A tryptophan, the largest of the amino acids, sits on one helix of the binding site of our target, a bacterial UspA domain-containing protein. Every structure and binding verdict here is a prediction from a modelled interface, never a measurement.

Target sequence: MVKILVGIDAKMTGLWSVVYALNLAKRMDVKIAILLVSDNASPSSSSLSTSKQEEPEKDETAIKRRLEKLITDGRSEGISVDYYLADGSYKEEIIKFIKEKGITLLVVDFPSADLKEASEKFPELLGEIKLRTHCRIEVVHQKDVK

Starting minibinder, 90 residues: DYEKRFIIILEVLIDMIEEYDEGSGEVMMAIESEEEYEAYLEAFREDFEEEDEDEFPVTYTFEFEEHEFTDENGEPYSYYIMKISAEAKQ

That tryptophan is the target's W16. The binder's first helix lies along the helix carrying it, while the binder's first strand pairs with the target's strand at I137, V139 and H141. Each variant is made from the incumbent, the best design so far, and compared with it. Substitutions always refer to the binder.

## Positions 25, 27 and 69

Say we engineer G25D, V27E and F69W into the binder: gain, loss or no real change in binding? A large predicted loss. In the incumbent, G25 grazes the target's H141 and Q142, V27 rests on its Y20, and F69, on the second strand, meets its E124, G127 and E128. The variant cannot be placed reliably, so its contacts are unknown. New charges on the pairing strand may be to blame.

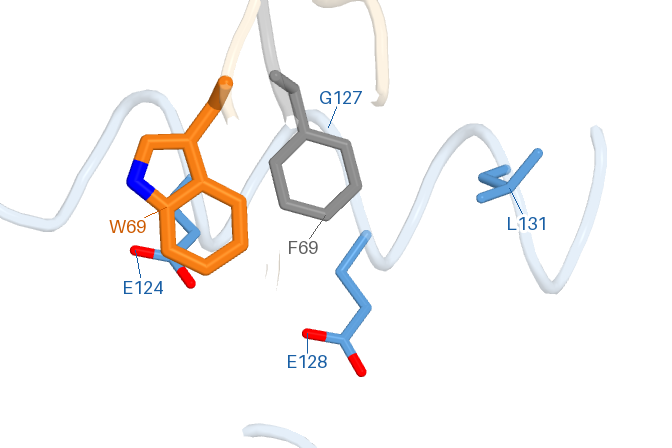
F69W, overlaid on the incumbent's pose near E124, G127 and E128, with the old side chain gray, the new one orange and target residues blue. Throughout, dashed lines are the polar contacts of just the one model drawn; some don't hold up in repeat predictions, and the text doesn't count them.

## Position 69

How does F69A rate for affinity: positive, negative or null? Strongly negative, by prediction. Alanine keeps no steady hold on the target helix at E124, G127 and E128, and elsewhere the binder's S24 loses its hydrogen bond to the target's Q142. The ring probably matters because glycine, lacking a side chain, leaves a flat patch to cover.

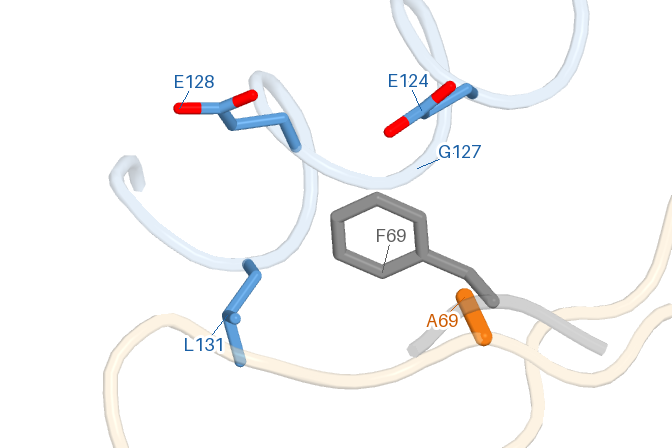
F69A beside the target's E124, G127, E128 and L131.

## Positions 19, 27 and 28

Is the E19Q, V27A, M28L variant predicted to be the better binder? No, it is predicted to be far worse. Position 19 only skims the target's N23 either way. Alanine nearly loses valine's contact with the target's Y20, while leucine keeps the backbone hydrogen bond to V139 but gives up methionine's packing against F110 and V139. Thinner packing along the strand may contribute, though no substitution is isolated.

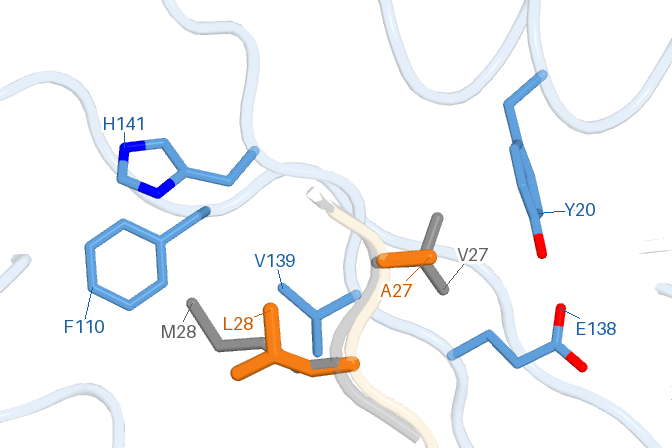
M28L and V27A near the target's Y20, F110 and V139.

## Positions 9, 24 and 27

Can I order I9R, S24D and V27I without worrying about losing binding? No, predicted binding drops. Isoleucine 9 hardly reaches the target, whereas arginine meets its Y20 and L24 and forms a salt bridge with E138. Position 27 still touches the target's Y20, but D24 lacks serine's hydrogen bond to Q142. A new salt bridge evidently does not guarantee a better design.

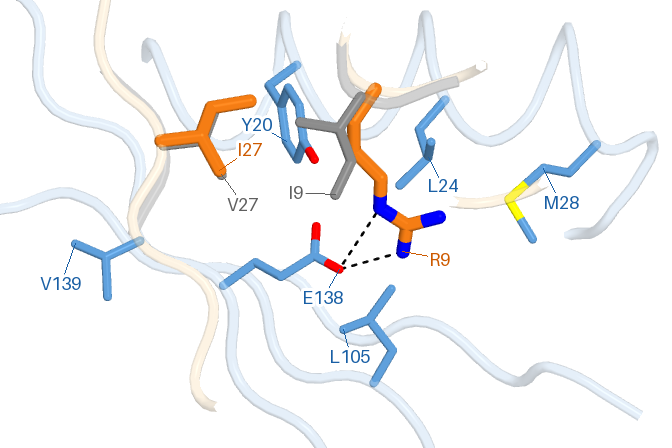
I9R and V27I near the target's Y20, L24 and E138.

## Positions 2, 12 and 28

What would you expect from Y2M, V12N and M28K? Expect much weaker binding. Position 2 loses a faint contact with the target's R136. Valine 12 nestles among the target's Y20, N23 and L24; asparagine hydrogen-bonds to the Y20 backbone but leaves L24. Lysine 28 keeps only the backbone bond to V139. Polar groups in these greasy spots plausibly cost more than they return.

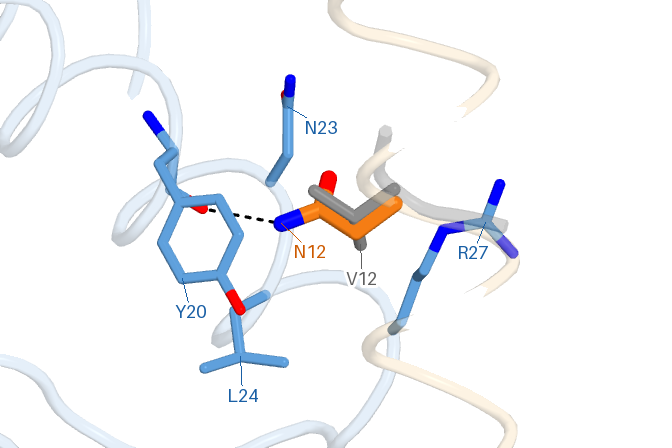
V12N among the target's Y20, N23, L24 and R27.

## Positions 5, 30 and 34

Suppose we introduce R5E, A30L and E34K: gain, loss or no real change? A predicted gain, and all three carry forward in the new incumbent. Position 5 still touches the target's M28, but a like-charge encounter with R136 becomes a salt bridge. Leucine 30 keeps the backbone bond to I137 and trades alanine's contact with K130 for the hydrophobic L126 and I137. Position 34 has no steady contact either way. Charge matching and fuller packing are both plausible causes.

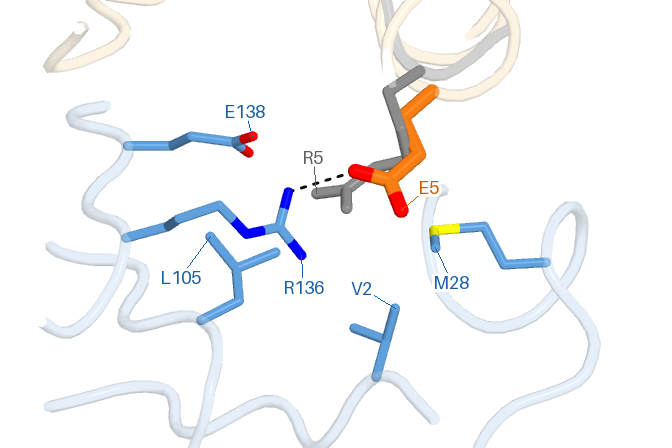
R5E near the target's M28, R136 and E138.

## Positions 12, 16 and 71

Are V12W, M16L and D71L positive, negative or null for affinity? Null, the prediction says. Tryptophan 12 leaves the target's N23 and L24 and spans its W16, V19 and Y20, the patch that methionine 16 covered, while leucine 16 reaches only W16. Position 71 stays against L131. The larger ring may make up for the shorter neighbour.

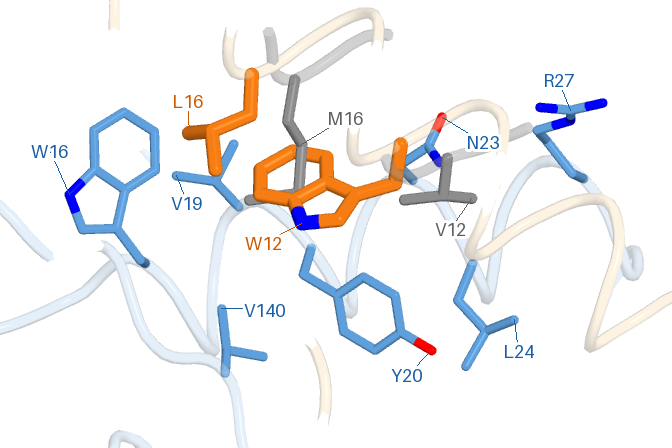
V12W and M16L along the target's W16, V19 and Y20.

## Position 20

Is Y20V predicted to make the better binder? No, it is predicted to be comparable. The binder's tyrosine, on the first helix, touches the target's W16 and V19, and valine retains only W16. The aromatic ring appears dispensable.

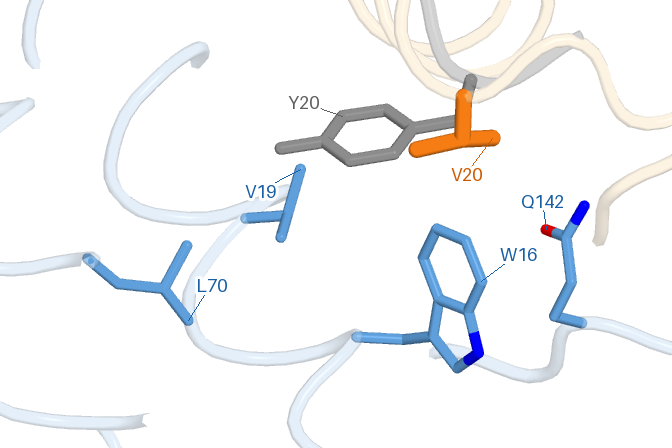
Y20V next to the target's W16 and V19.

## Position 20 again

Can I order Y20E without risking binding? Yes, predicted binding holds steady. Glutamate touches the target's W16 and V19 as tyrosine does, perhaps through its carbon stem. Tolerance of both valine and a charge suggests a partly exposed position.

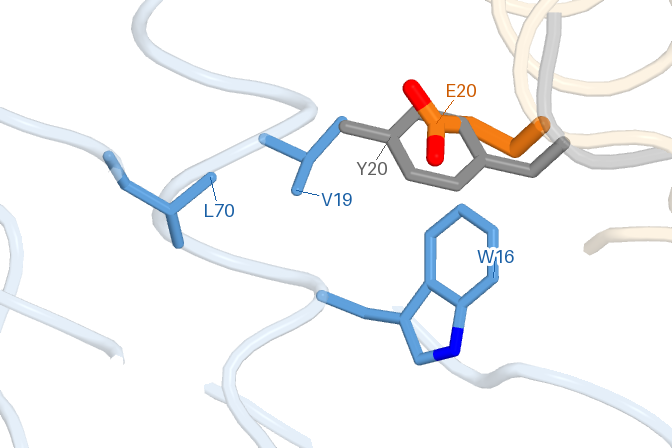
Y20E beside the target's W16, V19 and L70.

## Position 8

What would you expect if I8H were applied? Expect roughly unchanged binding. Histidine lies against the target's R27 and M28 just as isoleucine does, so this helix position seems to accept a more polar side chain.

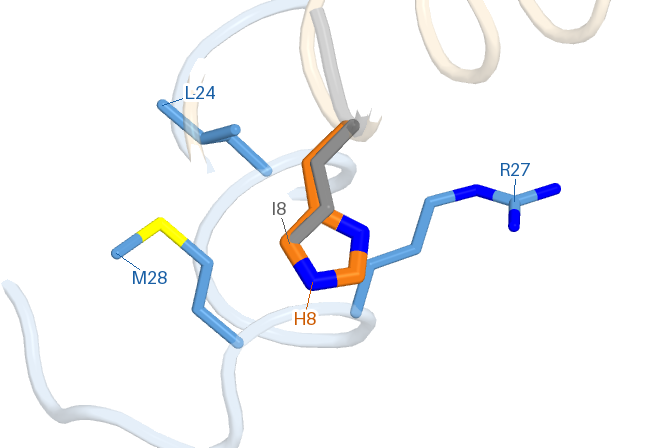
I8H facing the target's L24, R27 and M28.

## Positions 22, 26 and 71

Say we build in E22R, E26S and D71R: does binding rise, fall or stay put? It is predicted to stay put. In the loop, arginine 22 keeps glutamate's contact with the target's W16 and adds Q142, a hydrogen bond to the K143 backbone and a salt bridge with D144. Arginine 71 stays on L131 and pairs with E128. Serine 26 keeps the backbone bond to H141 but loses glutamate's side-chain links to H141 and K143. These changes may cancel, or each may matter little.

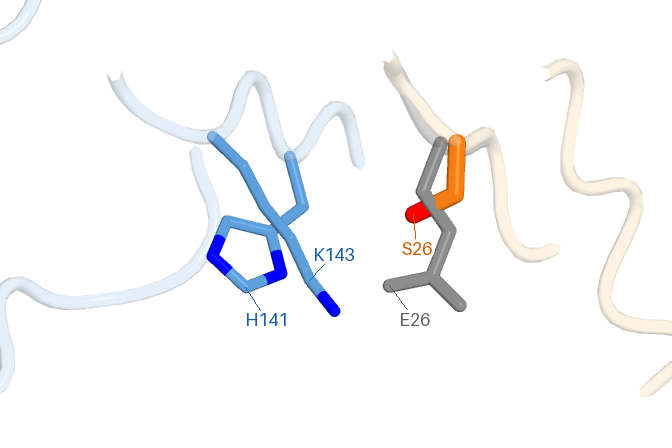
E26S by the target's H141 and K143.

## Position 28

How would you rate M28V for affinity? Null, as modelled. Valine gives up methionine's packing against the target's F110, V139 and H141, yet keeps the backbone bond to V139 and suits a strand well. Losing that packing therefore seems insufficient to explain the earlier drops with leucine and lysine.

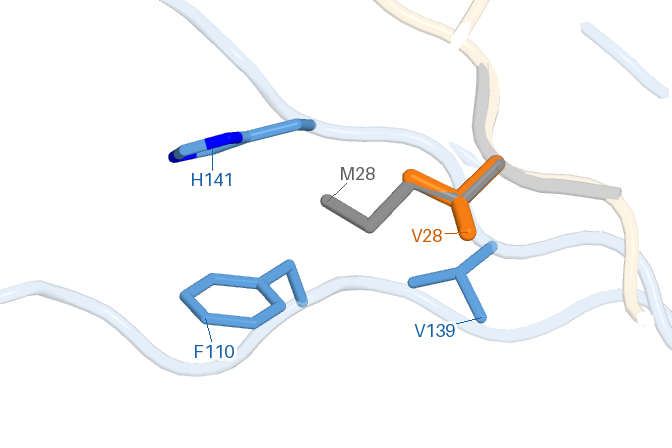
M28V near the target's F110, V139 and H141.

## Positions 5, 29 and 69

Is the E5M, M29E, F69W variant the better binder? No, it is predicted to be worse. Methionine 5 touches the target's L24 and M28 but forfeits the salt bridge with R136. Position 29, previously in slight contact, now pairs with R136 but brings a negative charge close to E138. Tryptophan 69 extends the ring's contact from E124 to G127 and E128. The altered charges may outweigh that extra coverage, though tryptophan itself could be at fault.

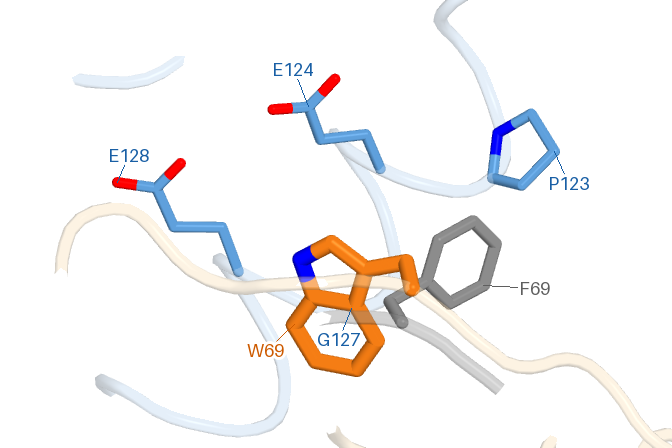
F69W against the target's E124, G127 and E128.

## Positions 28, 30 and 77

Can I safely order M28I, L30E and Y77S? No, binding is expected to drop. Isoleucine 28 keeps the target's F110 and V139 but leaves H141. Glutamate 30 swaps leucine's packing against L126 and I137 for salt bridges with K130 and R136. On the third strand, serine 77 loses tyrosine's contact with L131. Exposed salt bridges may be poor compensation for lost hydrophobic contact.

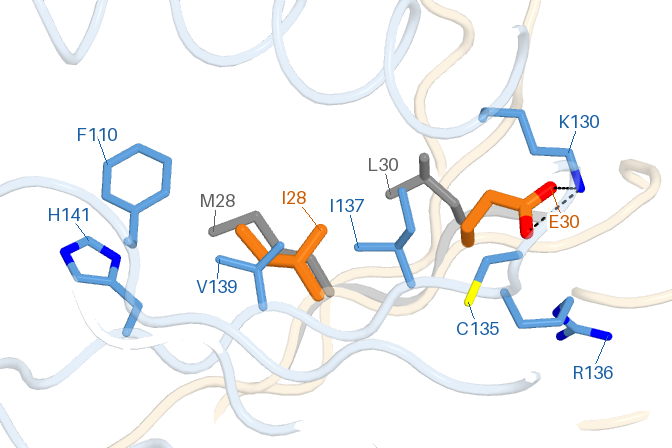
M28I and L30E near the target's F110, K130, R136 and I137.

## Position 26

What should we expect from E26D? Expect about the same binding. The shorter aspartate loses the side-chain hydrogen bond to the target's H141 and the salt bridge with K143, while the backbone bond to H141 persists. As with serine, strand pairing seems to count for more than the side chain.

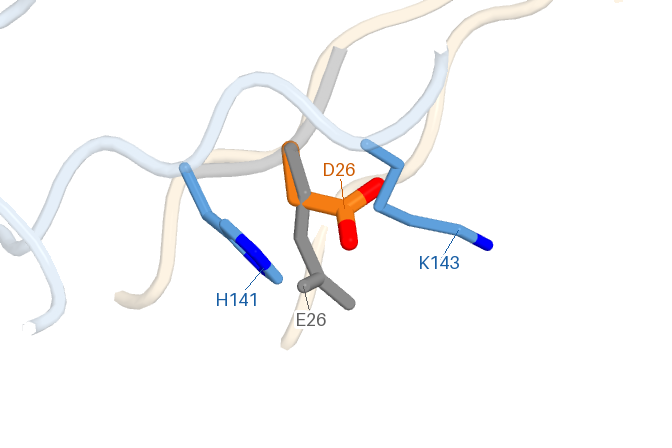
E26D alongside the target's H141 and K143.

## Position 22

Say we engineer in E22L: gain, loss or no real change? A predicted gain, making this variant the incumbent. Glutamate touches the target's W16, and leucine touches both W16 and Q142. Since arginine also reaches Q142 in a variant that gains nothing, the likely advantage is an uncharged, hydrophobic side chain against the tryptophan.

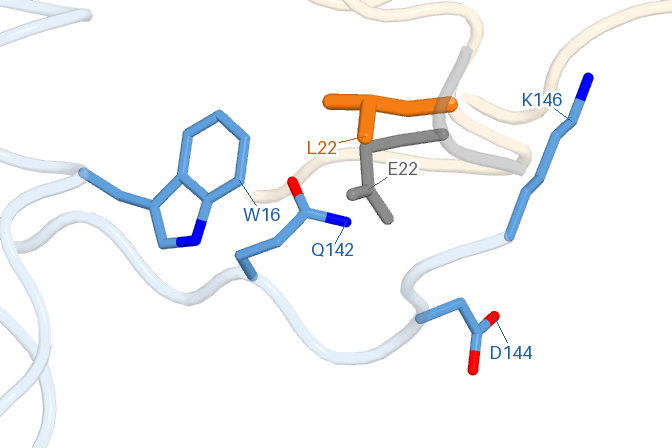
E22L near the target's W16, Q142 and D144.

## What this target wants

The best design carries R5E, E22L, A30L and E34K, and is predicted to bind better than the start, with a confidently modelled interface.

Final sequence: DYEKEFIIILEVLIDMIEEYDLGSGEVMMLIESKEEYEAYLEAFREDFEEEDEDEFPVTYTFEFEEHEFTDENGEPYSYYIMKISAEAKQ

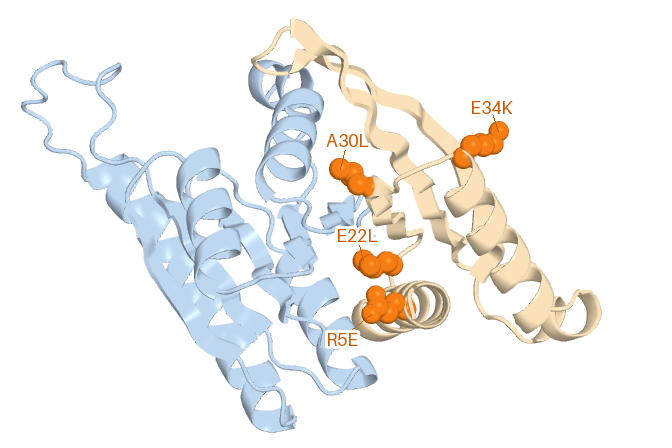
The final complex, with the target pale blue, the binder pale orange and side chains that differ from the start as orange spheres.

The predictions favor a binder whose positions 26, 28 and 30 pair through the backbone with the target's H141, V139 and I137, flanked by hydrophobic contacts. Single substitutions support phenylalanine at binder position 69, over the target's G127, and leucine at 22, against its W16. Grouped substitutions more tentatively favor an acid at 5 facing R136, leucine at 30, tyrosine at 77, valine at 27, and nonpolar residues at 12 and 16 along the target's Y20 and W16.

Binder positions 8, 20 and 26 tolerate the replacements tried, and 28 accepts valine as well as methionine. The predictions disfavor shrinking 69 to alanine and, less certainly, putting charges at 25 or 27 through 30, or trading hydrophobic packing for extra salt bridges.